Biochemist: The starting design is an antibody Fv against a DUF4222 domain-containing protein from Enterobacterales.

Target: MSKLTAKQFNDKYLVGHTFIYQRSRFLRGGPTVRTLGRAKDEGERTIVEIDIHPYYIDIDTLNC

Starting design: VH: QVQLVQSGAEVKKPGSSVKVSCKASGYTFTDSYMHWVRQAPGQGLEWIGVIIPASGNTAYNQKFKGRATITADKSTSTAYMELSSLRSEDTAVYYCARLKSDDYSSPEVLDVWGQGTLVTVSS VL: QIQLTQSPSSLSASVGDRVTITCSASSSVHYMYWYQQKPGKAPKAWIYKNSNLASGVPSRFSGSGSGTDYTLTISSLQPEDFATYYCQQQDDRYYTFGGGTKVEIK

Predicted structure:
Amino acid sequence: MSKLTAKQFNDKYLVGHTFIYQRSRFLRGGPTVRTLGRAKDEGERTIVEIDIHPYYIDIDTLNC
Amino acid sequence: QVQLVQSGAEVKKPGSSVKVSCKASGYTFTDSYMHWVRQAPGQGLEWIGVIIPASGNTAYNQKFKGRATITADKSTSTAYMELSSLRSEDTAVYYCARLKSDDYSSPEVLDVWGQGTLVTVSS
Amino acid sequence: QIQLTQSPSSLSASVGDRVTITCSASSSVHYMYWYQQKPGKAPKAWIYKNSNLASGVPSRFSGSGSGTDYTLTISSLQPEDFATYYCQQQDDRYYTFGGGTKVEIK
Repeated sequence: MSKLTAKQFNDKYLVGHTFIYQRSRFLRGGPTVRTLGRAKDEGERTIVEIDIHPYYIDIDTLNC
Repeated sequence: QVQLVQSGAEVKKPGSSVKVSCKASGYTFTDSYMHWVRQAPGQGLEWIGVIIPASGNTAYNQKFKGRATITADKSTSTAYMELSSLRSEDTAVYYCARLKSDDYSSPEVLDVWGQGTLVTVSS
Repeated sequence: QIQLTQSPSSLSASVGDRVTITCSASSSVHYMYWYQQKPGKAPKAWIYKNSNLASGVPSRFSGSGSGTDYTLTISSLQPEDFATYYCQQQDDRYYTFGGGTKVEIK
């Protein structure tokens, strides 16, 4: 279940835009990451490549 | 057939402004990004900036921030680049170029370029 | 913004030579891109994401590198390879080009 589609995400954010990667639903914050490509819809998930491990993540884990 | 057609050559005086147009056809204009790149005679490629036509969001090379303005008109599938306070160093061929991004396997490259617009700045 | 420095700025080599062009970034990048430009023409995408050849690019071309140091190599130079080659990065949402390397055939 995604709040944004790949198209909606890519229309809003340029590749290389900086986000907070929220690894935990219960802990506020996380490391700063940048996207390395455009987001892609894969089934019910929308996936984007980021600059740190695990490299491919659901855009729902990204906060501004 | 994907195509980018730019406006014609311009001769400008120092201190003036130029606005180059880039009309897209053969694809959905709002599904791709539009870049502007220039090349001075005998020199290398220099990125000016990018626009996301769907949102109007832009980013600029810091060298041109404050002088360059990139816009897009979704109704005419046309992107524009305006450069103000022109100097002789701004003499160059100005290109628009599409970032290919219309499928998941896209290589994220500038795959289609306009024919270029020569802007000459001379006193 | 990440700056890219290409070396050499120009070179002259014989048909059949191995040619190597370097690109150094001011800070680490994940993906390097390469463009070929012939005189009077718009650039063409040549190598993407470090080592992948764009459609129609001959297998004598290769890209390699990581971090700050990247190379484009032509294993056996051909007359049609006369062109200027540019590295380009987009890691930081700025599309920075290197200064170019002009390859001339002796």

How does it sit?

Structural biologist: The structures and outcomes here are all computed, not measured. Numbering runs sequentially along each chain; antibody residues carry HC or LC, for heavy or light chain, and unprefixed residues are the target's.

HC Tyr33, HC Val50 and HC Ile52 surround Leu14, while HC Asp31 forms a salt bridge with Lys7. CDR-H3 lies against Arg38 and Lys40. LC His30 and LC Tyr31 cover Leu36, and CDR-L3 reaches Gly16 and Arg34.

Biochemist: Would you keep HC V50Y/LC Y31S or drop it?

Structural biologist: Drop it; predicted binding suffers badly, and no reliable pose emerges. Serine probably cannot replace LC Tyr31's packing against Leu36 and hydrogen bond to Glu49, while tyrosine at HC 50 may crowd Leu14. Either could be responsible. The start remains the working design.

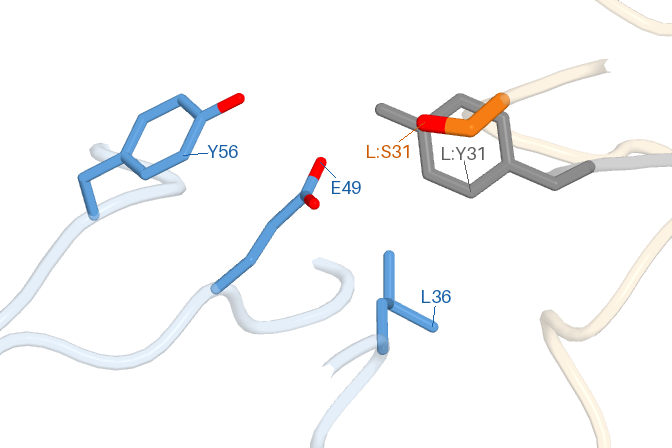
LC Y31S beside Leu36, Glu49 and Tyr56, with the old side chain gray, the new one orange and target residues blue. Throughout, dashed lines are the polar contacts of just the one model drawn; a bond that most other predictions lack is treated as absent in the text.

Biochemist: Is HC S101D a stronger or weaker candidate?

Structural biologist: Neither; it is predicted to be about equivalent, so serine stays. HC Ser101 rests against Arg38 and hydrogen-bonds to it through its own backbone. Aspartate only grazes that arginine despite the complementary charge, and HC Tyr104 loses its packing against Lys40.

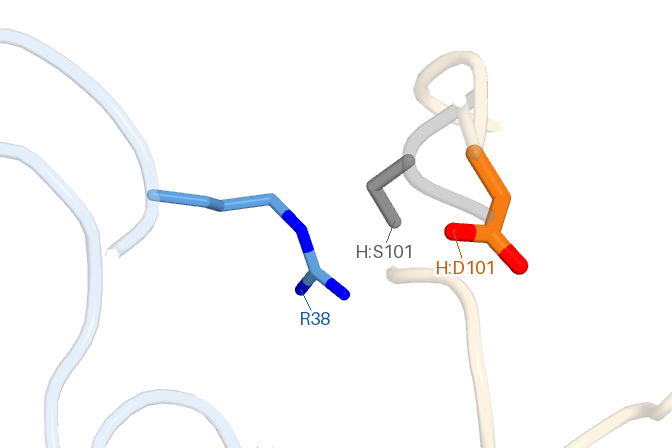
HC S101D with target Arg38.

Biochemist: Is HC I52L a poorer binder than the working design?

Structural biologist: Yes, far poorer by prediction. HC Ile52 fits against Asp11 and Leu14, whereas the leucine design has no convincing placement. Both are hydrophobic and equal in size, so where the side chain branches probably matters.

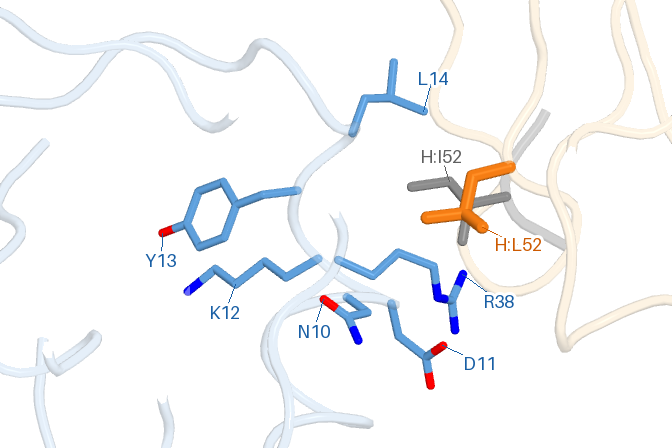
HC I52L with target Asn10 through Leu14, and Arg38.

Biochemist: Keep or drop HC Y33Q/HC I52M/LC D92G?

Structural biologist: Keep it; modelled binding improves, making this the working design. HC Gln33 still touches Leu14 but hydrogen-bonds to the backbone of Val15 instead of Asn10 and Tyr13. Flexible, unbranched HC Met52 retains the Asp11 contact, though not Leu14. LC Gly92, like the aspartate, only brushes the target, yet nearby LC Gln90 gains a hydrogen bond to Val15's backbone and LC Arg93 reaches Leu14 and His17. Glycine may let CDR-L3 settle closer, but no mutation is isolated here.

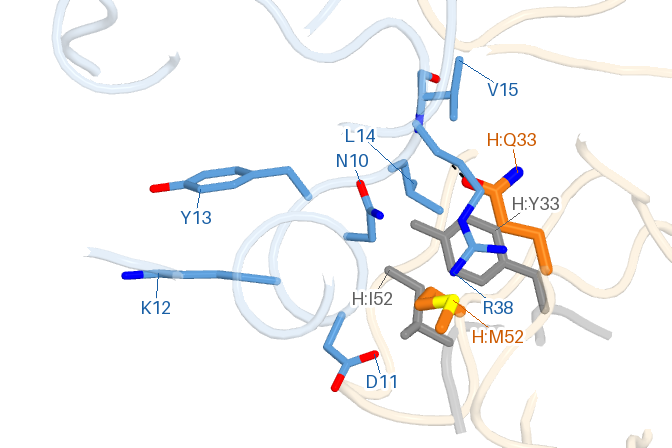
HC Y33Q/HC I52M with target Asn10 through Val15, and Arg38.

Biochemist: Would HC S55D/HC S101K/LC G92W be stronger or weaker?

Structural biologist: Much weaker, the prediction says, with no dependable pose. HC Ser55 hydrogen-bonds to Asp11's backbone and HC Ser101 touches Arg38, so both replacements could bring like charges together. Tryptophan may also be too large where LC Gly92 skims Val15, Gly16 and Arg34.

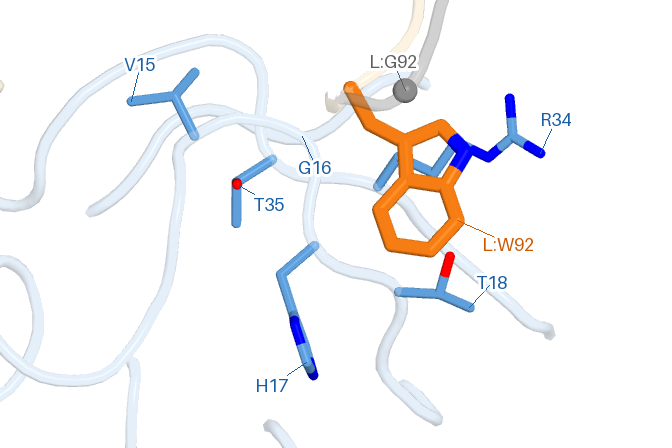
LC G92W laid onto the earlier design's pose, with target Val15 through Thr18, Arg34 and Thr35.

Biochemist: Does HC I51L/HC S105R/LC Y31P bind more poorly?

Structural biologist: Yes, computed binding is far poorer, and the placement is uncertain. HC Ile51 and HC Ser105 hardly meet the target, so I suspect proline most: it removes LC Tyr31's contacts with Leu36 and Glu49 and constrains the loop. Arginine near Arg38 could contribute too.

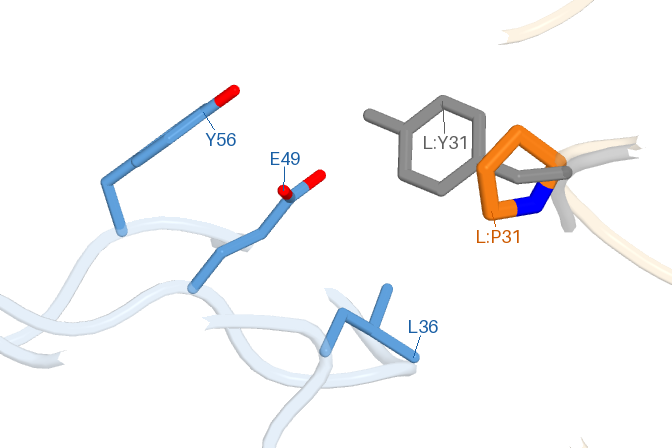
LC Y31P laid onto the earlier design's pose, with target Leu36, Glu49 and Tyr56.

Biochemist: Would you keep HC A59L/HC D103N/HC S106Y?

Structural biologist: Drop it; expected binding falls sharply, without a credible pose. HC Ala59 only skims Leu14, HC Ser106 skims Arg38, and HC Asp103 has no steady partner. Those contacts don't explain the result, though added bulk might.

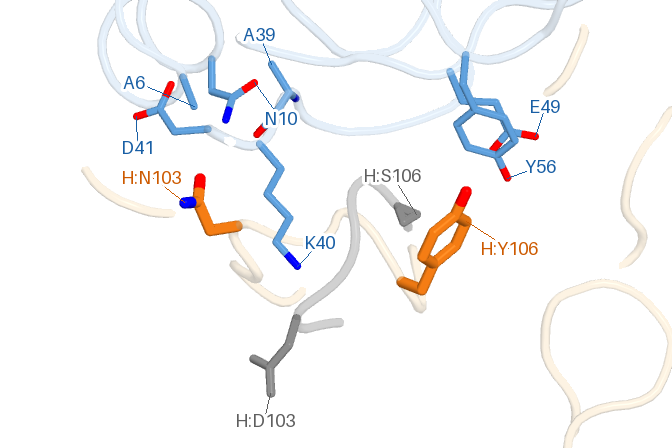
HC D103N/HC S106Y laid onto the earlier design's pose, with target residues including Asn10, Lys40 and Glu49.

Biochemist: Is HC S105E/LC Q90Y/LC R93G a stronger or weaker candidate?

Structural biologist: Far weaker in the model, which cannot place it reliably. LC Gln90 bonds to Val15's backbone, and LC Arg93 lies along Leu14, Gly16 and His17. Tyrosine may disrupt the bond, and glycine has no side chain to pack. The effect of glutamate near Arg38 can't be separated.

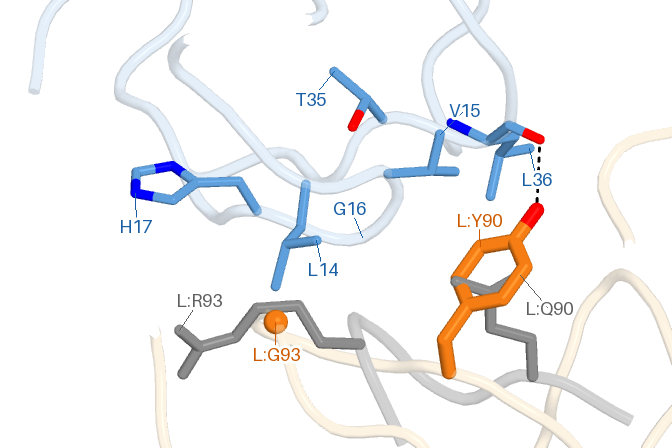
LC Q90Y/LC R93G with target Leu14 through His17, Thr35 and Leu36.

Biochemist: Is HC S101W/LC Y31H a poorer binder?

Structural biologist: Yes, it is predicted to be much poorer, with no trustworthy pose. Histidine is aromatic but shorter than tyrosine, and may not both cover Leu36 and reach Glu49. Tryptophan could also crowd Arg38, where the small HC Ser101 fits.

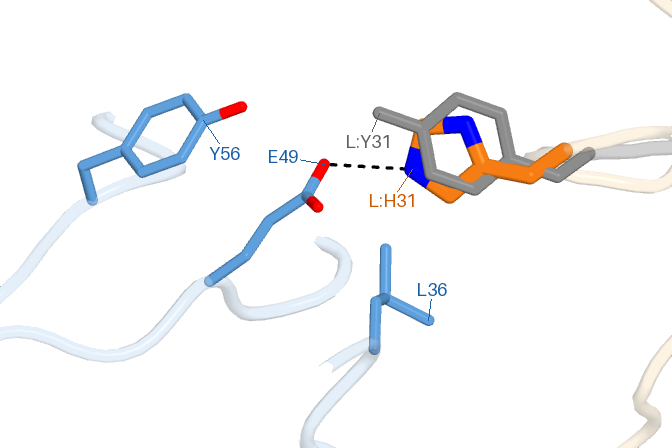
LC Y31H with target Leu36, Glu49 and Tyr56.

Biochemist: Keep or drop HC Q33Y?

Structural biologist: Keep it; predicted binding improves, and it becomes the working design. The restored tyrosine trades glutamine's backbone bond at Val15 for those at Asn10 and Tyr13, and lies against Leu14 and Val15. A ring tipped with a hydroxyl seems to suit this mix of nonpolar side chains and exposed backbone, even though HC Val50 loses its packing against Leu14, and HC Ser101 against Arg38. So the earlier gain probably came from HC I52M, LC D92G or both.

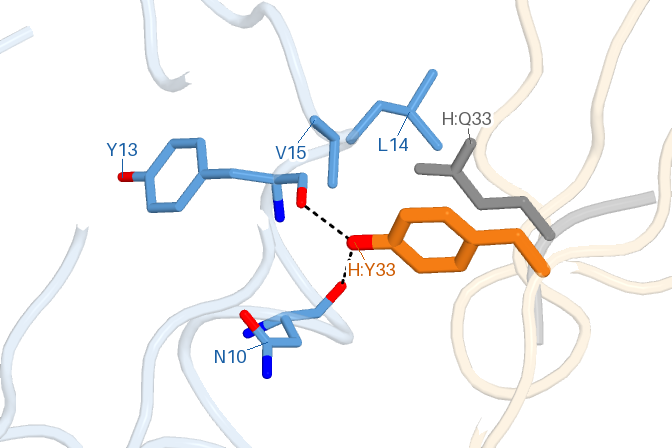
HC Q33Y with target Asn10, Tyr13, Leu14 and Val15.

Biochemist: Would HC M52Y/HC E108W/LC D91W be stronger or weaker?

Structural biologist: Much weaker as modelled, lacking a settled pose. The tryptophans remove salt bridges from HC Glu108 to Arg38 and LC Asp91 to Arg34, while a rigid ring replaces methionine beside Asp11. Lost charge pairing and crowding are both plausible.

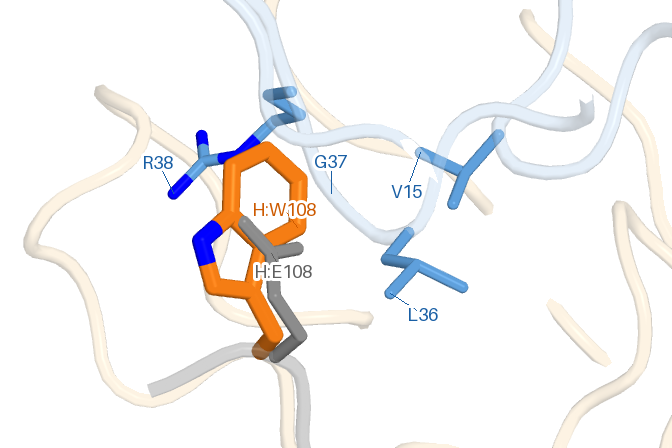
HC E108W laid onto the earlier design's pose, with target Val15, Leu36, Gly37 and Arg38.

Biochemist: Is HC A54E/HC D103V poorer than the working design?

Structural biologist: No, about equivalent by prediction, and it isn't carried forward. Glutamate touches Asp11 as alanine does. HC Val103 loses the bond its predecessor's backbone makes to Arg38, and LC His30 loses one to Asp51's backbone. New packing against Arg38 by HC Tyr33 and HC Leu99 may compensate.

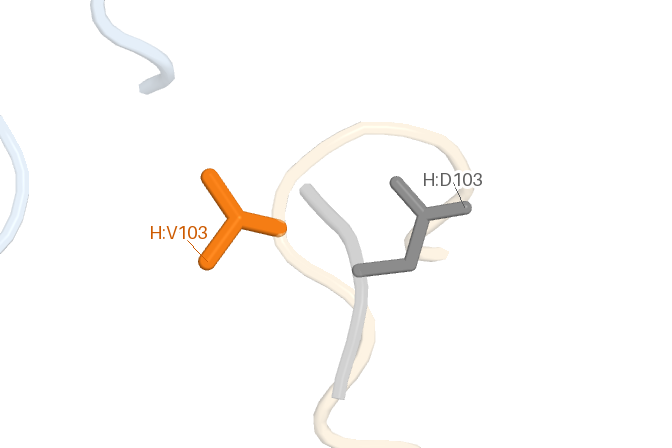
HC D103V, with no target residue close enough to draw.

Biochemist: Would you keep HC K100S/LC R93L?

Structural biologist: Keep it as the working design; computed binding improves. HC Ser100 preserves the hydrogen bond from its backbone to Arg38. LC Leu93 covers Leu14 and Gly16, as arginine does, and adds His17. HC Tyr33 also gains contact with Arg38, and HC Asp103's backbone bonds to Lys40. Leucine may suit the nonpolar patch, and shedding positive charge may help near the target's arginines, but neither mutation earns separate credit.

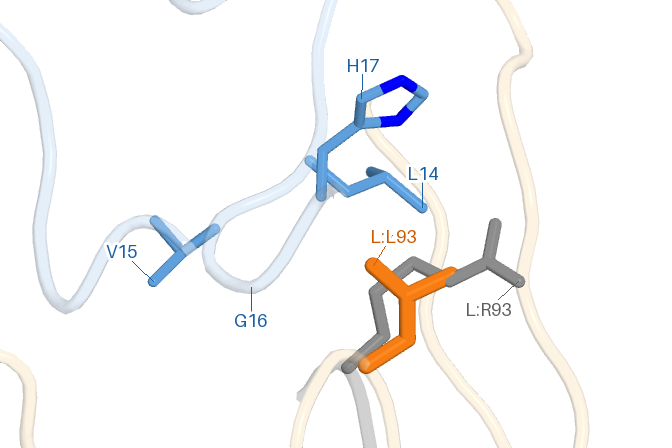
LC R93L with target Leu14 through His17.

Biochemist: Is LC G92H stronger or weaker?

Structural biologist: Far weaker in prediction, with no secure placement. Glycine scarcely touches Val15, Gly16 and Arg34, so its value probably lies in leaving room or letting the loop bend. Aspartate is accommodated in the starting design, but a ring may be too much.

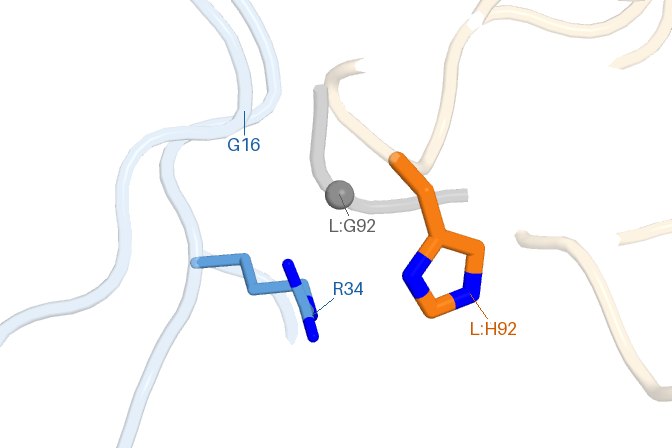
LC G92H with target Gly16 and Arg34.

Biochemist: Is HC V109F a poorer binder?

Structural biologist: No, expected binding is about the same, so valine stays. Neither side chain contacts the target steadily, which may explain the tolerance, although HC Asp103's bond to Lys40 disappears.

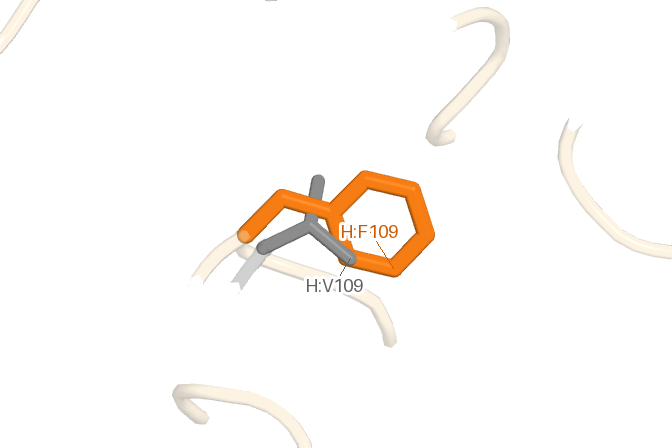
HC V109F, with no target residue near enough to show.

Biochemist: Which design is best overall?

Structural biologist: The one carrying HC I52M/HC K100S/LC D92G/LC R93L. Its predicted binding is far better than the start's, with moderate confidence in the interface.

Its sequence: VH: QVQLVQSGAEVKKPGSSVKVSCKASGYTFTDSYMHWVRQAPGQGLEWIGVIMPASGNTAYNQKFKGRATITADKSTSTAYMELSSLRSEDTAVYYCARLSSDDYSSPEVLDVWGQGTLVTVSS VL: QIQLTQSPSSLSASVGDRVTITCSASSSVHYMYWYQQKPGKAPKAWIYKNSNLASGVPSRFSGSGSGTDYTLTISSLQPEDFATYYCQQQDGLYYTFGGGTKVEIK

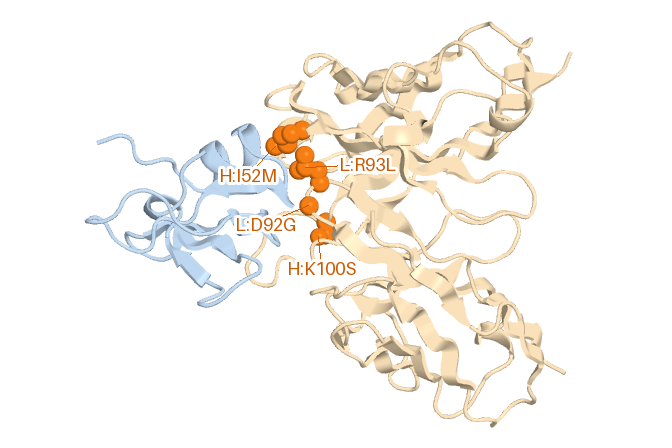
The whole final complex, with the target pale blue, the binder pale orange and side chains that differ from the start as orange spheres.

Biochemist: What does this target want from a binder?

Structural biologist: The predictions favor covering Leu14 and its neighbors with tyrosine at HC 33 and probably leucine at LC 93, while HC Tyr33, HC Ser55, HC Asn57 and LC Gln90 hydrogen-bond to the target's backbone. The favored design also puts flexible HC Met52 against Asp11, LC Tyr31 across Leu36 and Glu49, and acidic side chains at HC 31, HC 108 and LC 91, facing Lys7, Arg38 and Arg34 respectively.

They favor keeping LC 92 small, and disfavor histidine there and leucine at HC 52. Replacing LC Tyr31, removing the salt bridges to the arginines or adding bulk beside Arg38 also looks risky, though that evidence comes only from combined mutations.